The target is a bacteriocin immunity protein from Lactobacillaceae.

Target sequence: MENQELFDLIDTAYNEDLSEQPKEYKDSLLKAAQKLLAGGKEVEVCADIYQSCHDNYIVPMGLPRNNRALYQYIKDKLHNPSEKEMRDLNLGYGLISTNITFGSIN

Starting minibinder sequence: SLSLKEQLQMTKDAMKETKAEIKAAKKAGDKERAERLEALKPMLFMLQAMLDKMIEAAEEAERQQQNQ

Predicted complex (target, then binder):
Amino acid sequence: MENQELFDLIDTAYNEDLSEQPKEYKDSLLKAAQKLLAGGKEVEVCADIYQSCHDNYIVPMGLPRNNRALYQYIKDKLHNPSEKEMRDLNLGYGLISTNITFGSIN
Amino acid sequence: SLSLKEQLQMTKDAMKETKAEIKAAKKAGDKERAERLEALKPMLFMLQAMLDKMIEAAEEAERQQQNQ
């Protein structure tokens, strides 16, 4: 049940103390959870959160513990997508199958 | 009547309890109970998010009133 794992990671990340992070980042976690619950594809939801981290200048090492765990899950998913997930990303974001990051966040 | 922050805390507590019950149901091998409890998580999360937004709006209104 991969959707359960991602949802649980988002929920625990959303409930961490995010007072030191941009409000837009916390809002993006809510939007990601909503998309996942509406039947959105897991890999696209992961890409949405990853893009939010880039757009909000998130420093991964500066995230609280559960948000770091979510970030690592997302990074792994996007760096090692299945062939189906790769096609889904290309259709949704126009991304090419590579280890290309959304900027050099690491 | 409960304040919005008290309702938020009750919702967070309910989610924590729901997760604990899911874990216990899985350990007991009760898959049907675990699946029923899993359906509560989306509802509790969305309620929490609504309460967060309501609290944020109330606090913004107070700041704007003080800044008149």
């Amino acid at each position: 049940m991969e959707n359960q794992e991602l949802f649980d990671l988002i929920d625990t990340a959303y409930n961490e103390d995010l007072s030191e992070q941009p409000k837009e980042y916390k809002d993006s976690l809510l939007k990601a959870a909503q998309k996942l619950l509406a039947g959105g594809k897991e890999v696209e939801v992961c890409a949405d959160i990853y893009q939010s981290c880039h757009d909000n200048y998130i420093v991964p090492m500066g995230l609280p513990r559960n948000n770091r765990a979510l970030y690592q899950y997302i990074k792994d998913k996007l760096h090692n997508p299945s062939e189906k997930e790769m096609r889904d990303l290309n259709l949704g974001y126009g991304l090419i199958s590579t280890n290309i990051t959304f900027g050099s966040i690491n | 009547s409960l304040s919005l922050k008290e309702q938020l805390q009750m919702t967070k507590d309910a989610m924590k309890e729901t997760k604990a019950e899911i874990k216990a149901a899985k350990k007991a091998g009760d898959k049907e109970r675990a699946e029923r409890l899993e359906a509560l998580k989306p509802m509790l999360f969305m309620l929490q998010a609504m309460l967060d937004k309501m609290i944020e709006a109330a606090e913004e209104a107070e700041r704007q009133q003080q800044n008149q």

All structures and effects on binding described here are computed predictions, not laboratory measurements.

## Mutant 1: E38F+F45L

In binder helix 2, E38 rests against target Q4, and F45 sits among target F7, D11, Y14, L30 and A33. For the binder carrying E38F+F45L, predicted association is disfavored relative to the starting design, which remains the incumbent (the best design so far). No reliable binding pose emerges. Leucine may underfill the largely hydrophobic site of F45, although either substitution could be responsible.

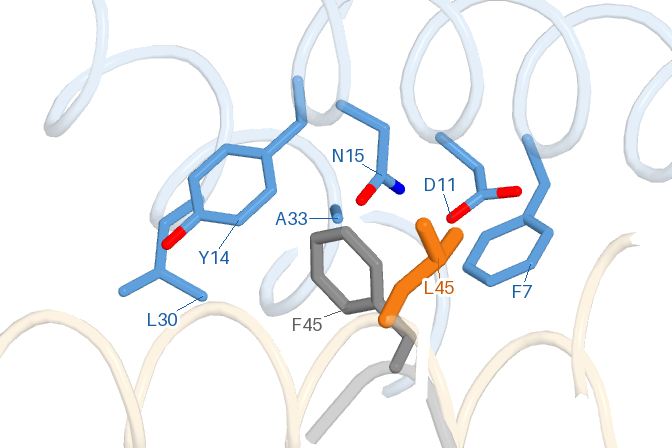
F45L overlaid on the incumbent's pose, with the old side chain gray, the new one orange, and target residues including F7, Y14 and L30 blue. Each close-up shows one of several predicted models, with close polar atoms joined by dashes; the text goes by what most predictions agree on, which may be fewer bonds.

## Mutant 2: D52S+A58E

Binder D52, in helix 2, hydrogen-bonds to target Y14 and forms a salt bridge with target K26, while binder A58 has no lasting target contact. D52S+A58E is predicted to render the binder less potent. Its placement is uncertain. Losing the charge that pairs with K26 is a plausible cause, but A58E may contribute.

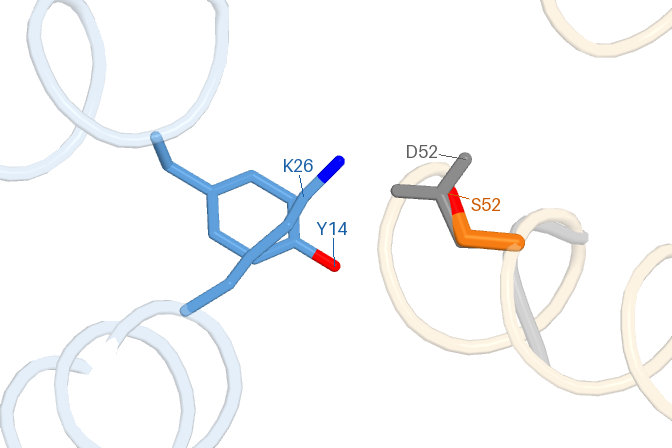
D52S overlaid on the incumbent's pose, beside target Y14 and K26.

## Mutant 3: D52T

D52T alone replaces the aspartate that engages target Y14 and K26. The computed effect on binding is unfavorable. The new contacts cannot be assigned, but a neutral hydroxyl cannot form a salt bridge, which suggests that the carboxylate matters.

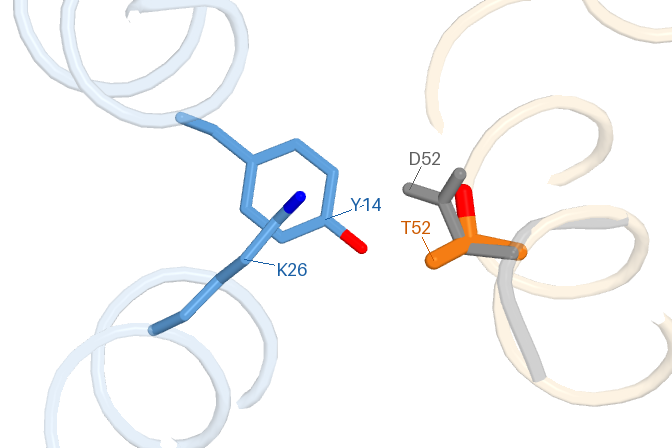
D52T superimposed on the incumbent's pose, with target Y14 and K26.

## Mutant 4: D52W

D52W puts a large aromatic side chain in place of the same aspartate, next to target Y14 and K26. The substitution reduces predicted binding relative to the incumbent, and the complex is poorly defined. Added hydrophobic surface apparently does not compensate for the lost charge pair.

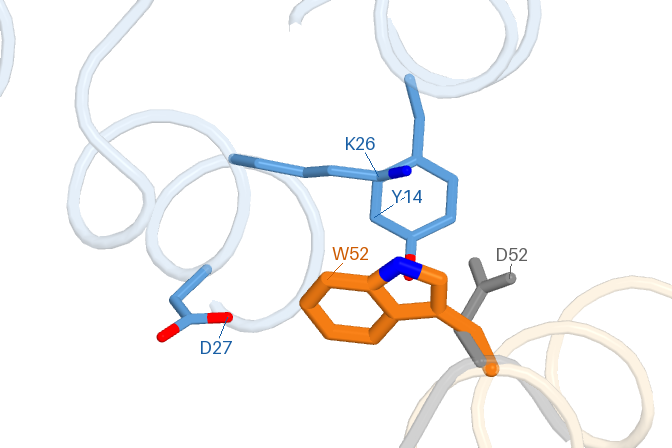
D52W overlaid on the incumbent's pose, near target Y14, K26 and D27.

## Mutant 5: Q48Y

Binder Q48, in helix 2, lies against target Y14 and hydrogen-bonds to target N15. With Q48Y, modelled association is disfavored relative to the incumbent. No dependable pose is found. The rigid tyrosine ring may be too bulky for the space beside Y14.

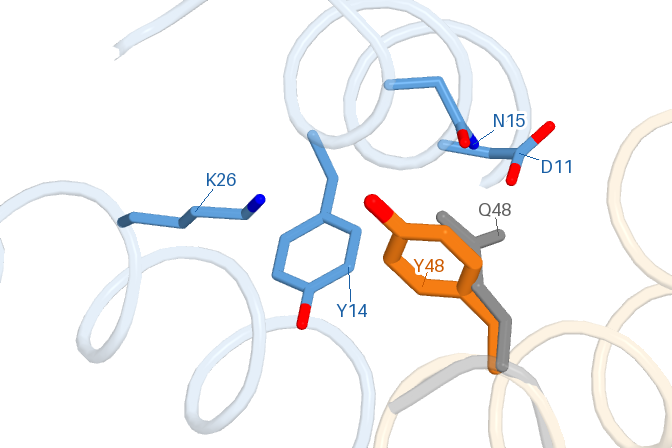
Q48Y laid onto the incumbent's pose, with target D11, Y14, N15 and K26.

## Mutant 6: E38L+A49I

Along binder helix 2, E38 touches target Q4 and A49 touches target L30. E38L+A49I is expected to make the binder less potent, and its contacts are unresolved. Branched isoleucine might hold the helix away from L30 where alanine allows a close approach, though its effect cannot be separated from that of E38L.

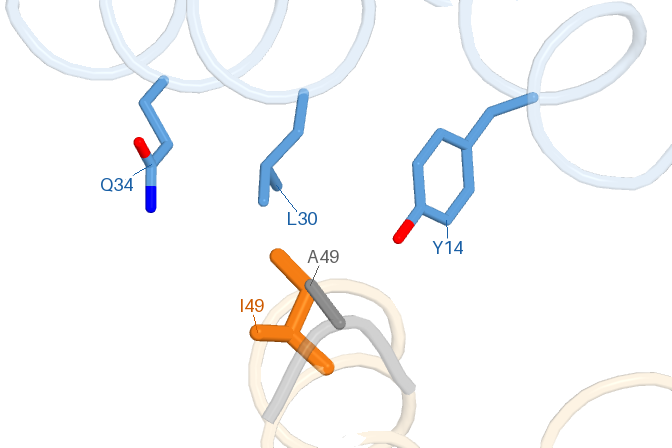
A49I with target Y14, L30 and Q34.

## Mutant 7: F45M+E56D

F45M+E56D replaces the binder's ring amid target F7, D11, Y14, L30 and A33, and shortens the helix 2 glutamate that pairs with target K23. The predicted effect is unfavorable, with no trustworthy geometry for the complex. Flexible methionine may fit the patch less well than phenylalanine, or aspartate may fall short of K23.

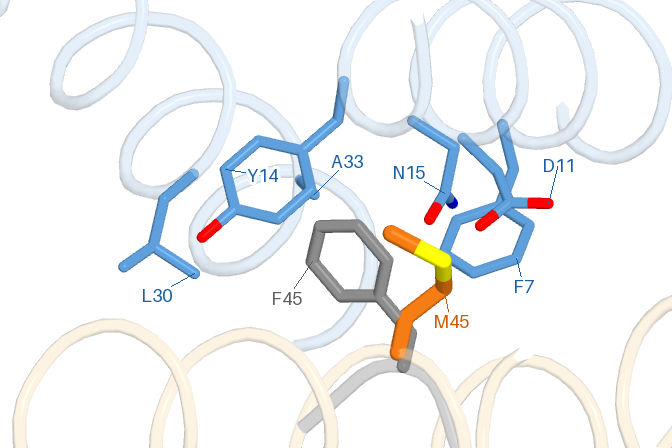
F45M overlaid on the incumbent's pose, among target residues including F7, Y14, L30 and A33.

## Mutant 8: K19H

Binder K19 reaches from helix 1 to form a salt bridge with target D11. K19H reduces computed binding relative to the incumbent, still the starting design. The mutant cannot be placed with confidence. Histidine is shorter than lysine and mostly uncharged at neutral pH, so it probably cannot sustain the pairing.

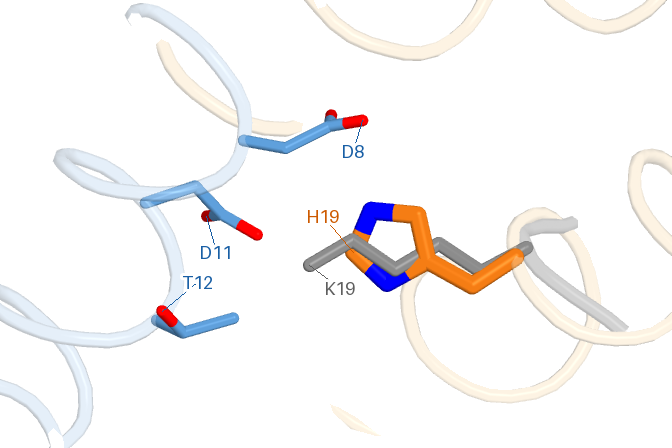
K19H superimposed on the incumbent's pose, near target D8, D11 and T12.

## Mutant 9: K12R+E38V

Binder K12, in helix 1, only grazes target N15, while binder E38 rests on target Q4. For the binder carrying K12R+E38V, predicted association is strongly favored over the incumbent, and both substitutions are carried forward.

R12 lies against N15 and hydrogen-bonds to it, whereas V38 makes only marginal contact with Q4. Unchanged binder residues also gain contacts: M15 meets target D11, K19 meets target D8, and Q48 hydrogen-bonds to D11. Arginine's reach and multiple hydrogen-bond donors may anchor helix 1, and removing E38 may ease repulsion from this acidic stretch of the target. Neither substitution can be credited alone.

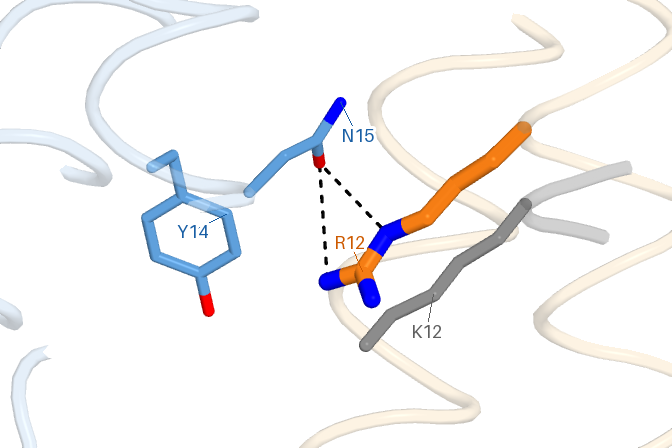
K12R with target Y14 and N15.

## Mutant 10: K19Y

In the new incumbent, K19 lies along target D8 and keeps its salt bridge to target D11. K19Y is predicted to render the binder far less potent. No clear binding mode results. As with histidine, the likely cost is the loss of a positive charge facing these aspartates.

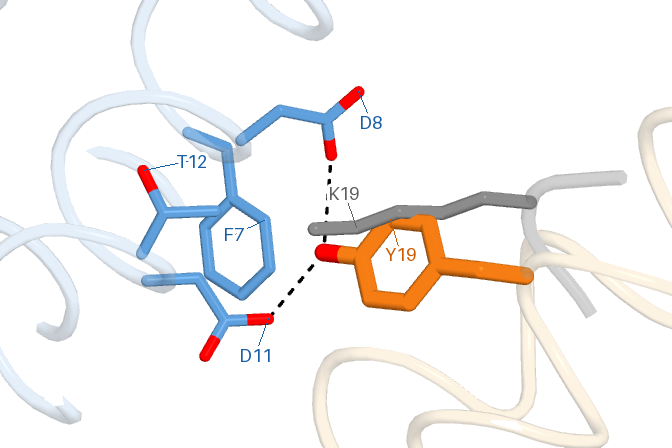
K19Y with target F7, D8, D11 and T12.

## Mutant 11: R12N+P42V

Binder R12 touches and hydrogen-bonds to target N15, and binder P42, in helix 2, sits against target L37. The modelled effect of R12N+P42V is strongly unfavorable, and the interface is unresolved. Asparagine may be too short to reach N15, while valine could alter the helix's shape near L37.

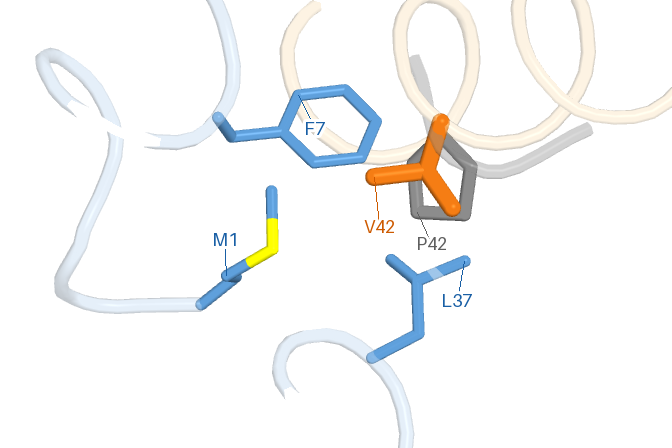
P42V laid onto the incumbent's pose, with target M1, F7 and L37.

## Mutant 12: D52S

D52S, now on its own, removes an aspartate whose contact in this incumbent is the salt bridge to target K26. It greatly reduces predicted binding. Although serine's contacts are unknown, the loss belongs to this substitution and agrees with the threonine and tryptophan results, pointing to a need for negative charge.

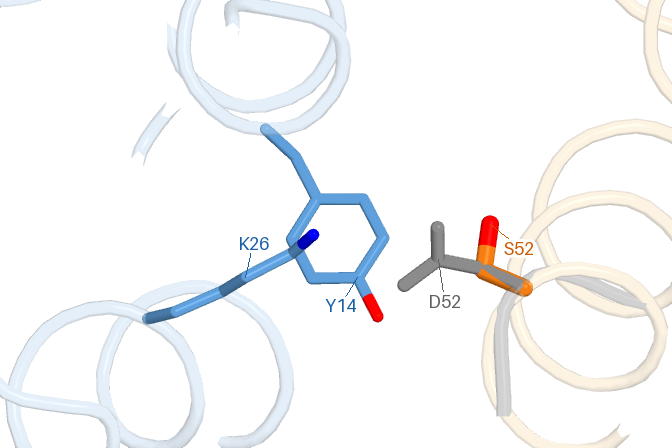
D52S superimposed on the incumbent's pose, with target Y14 and K26.

## Mutant 13: K19Y+D52S

Binder K19 contacts target D8 and D11, and binder D52 pairs with target K26. With K19Y+D52S, computed association is heavily disfavored relative to the incumbent, and no convincing pose appears. Each substitution is harmful alone, and together they preserve net charge without rescuing each other. The placement of charges therefore seems to matter more than their sum.

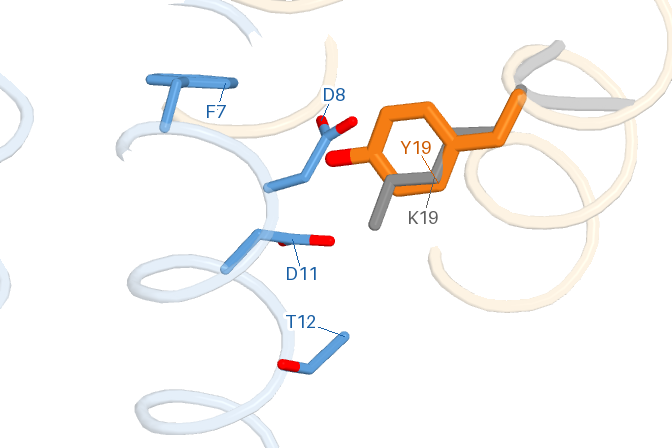
K19Y overlaid on the incumbent's pose, near target F7, D8, D11 and T12.

## Mutant 14: R12N+K19R

On binder helix 1, R12 engages target N15, and K19 engages target D8 and D11. R12N+K19R is expected to leave the binder much less potent. Its orientation on the target is uncertain. Because K19R keeps the charge and R12N also appears in mutant 11, losing R12 is a plausible cause, though arginine may also fit poorly at position 19.

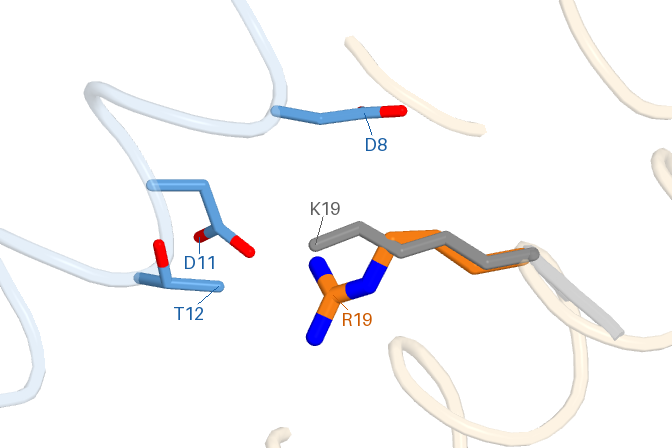
K19R laid onto the incumbent's pose, with target D8, D11 and T12.

## Mutant 15: Q48G

Q48G removes a binder side chain that now hydrogen-bonds to target D11 and N15. The predicted effect is favorable, and Q48G joins K12R+E38V in the incumbent.

G48 makes no persistent contact with the target, so its own contacts do not explain the gain, and glycine usually destabilizes helices. Given the loss with bulky tyrosine here, one possibility is that freeing space lets neighboring binder residues settle better around target Y14.

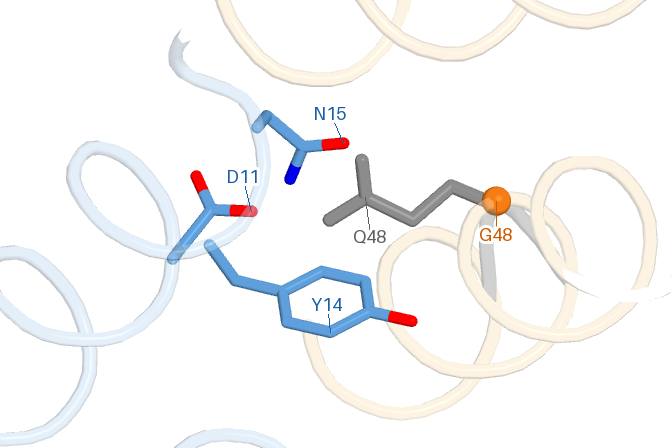
Q48G with target D11, Y14 and N15.

## Mutant 16: V38H+K53N

Binder V38 brushes target Q4. Binder K53, further along helix 2, forms a salt bridge with target D27 but lies close to the like charge of target K23. V38H+K53N sharply reduces modelled binding relative to the incumbent.

H38 rests against Q4 and hydrogen-bonds to it, while N53 only skims target Y14 and L30. Losing the D27 salt bridge probably outweighs both the new hydrogen bond and any relief of repulsion, although a cost from H38 cannot be excluded.

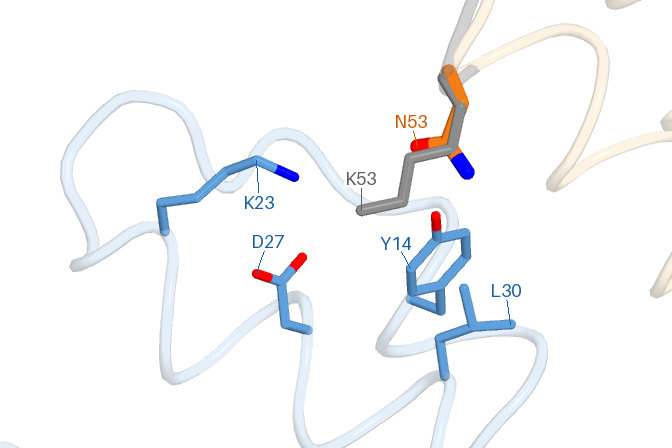
K53N with target Y14, K23, D27 and L30.

## Mutant 17: M46L+A49Y

In binder helix 2, M46 spans target L30, Q34 and L37, and A49 now touches target Y14 and L30. For the binder carrying M46L+A49Y, predicted association is strongly disfavored relative to the incumbent. No reliable contacts can be read. Tyrosine may crowd a site suited to alanine, as suspected for isoleucine, and leucine may lack methionine's reach.

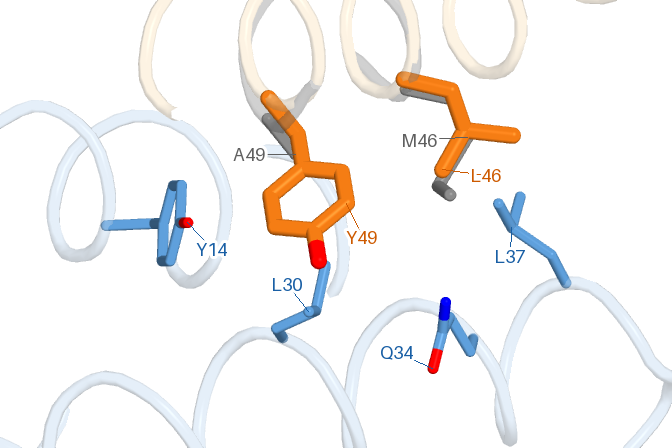
M46L+A49Y with target Y14, L30, Q34 and L37.

## Mutant 18: F45Y+D52A

Binder F45 nestles among target F7, D11, Y14, L30 and A33. In this incumbent, D52 pairs with target K26 and again hydrogen-bonds to Y14. F45Y+D52A is predicted to make the binder far less potent, and its pose is indeterminate. Losing the carboxylate could suffice, given the other D52 mutants, so the effect of tyrosine's added hydroxyl remains unclear.

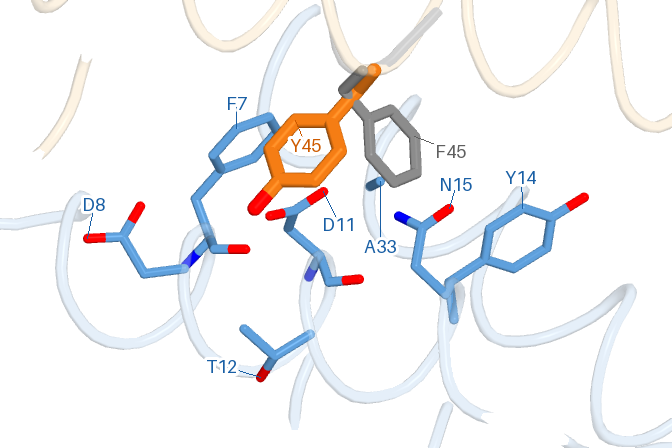
F45Y overlaid on the incumbent's pose, among target residues including F7, D11, Y14 and A33.

## Final design and target preferences

The best design overall is mutant 15, carrying K12R+E38V+Q48G. It is predicted to bind far better than the starting design, with a confidently modelled interface.

Final sequence: SLSLKEQLQMTRDAMKETKAEIKAAKKAGDKERAERLVALKPMLFMLGAMLDKMIEAAEEAERQQQNQ

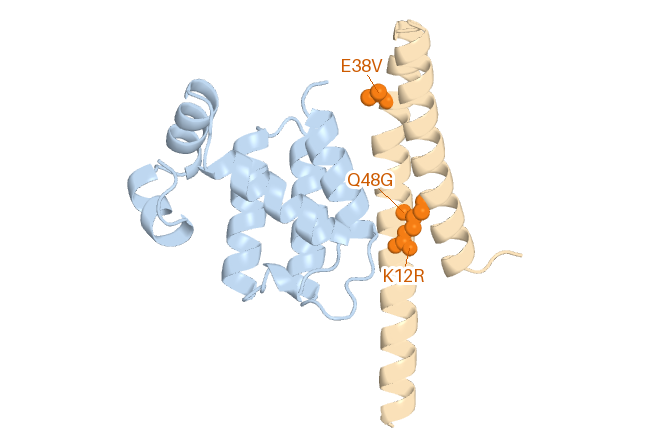
The final complex, with the target pale blue, the binder pale orange and the substitutions K12R+E38V+Q48G as orange spheres.

The predictions favor a hydrophobic center on binder helix 2. F45 covers the target patch around F7, Y14, L30 and A33, P42 and M46 meet target L37, and a small A49 fits against Y14 and L30. These preferences are tentative, because each position is changed only alongside another.

Around this center, the predictions favor complementary polar side chains. The clearest evidence supports lysine at binder position 19, facing target D11, and aspartate at 52, facing target K26. Binder K41, K53 and E56 add salt bridges to target D8, D27 and K23, respectively, although K41 is never varied. Arginine at 12, reaching target N15, is favored together with valine at 38, and glycine is preferred at 48. The changes to avoid are neutralizing positions 19 or 52, placing a bulky ring at 48 and, less certainly, shortening R12, replacing F45, enlarging A49 or removing the charge of K53.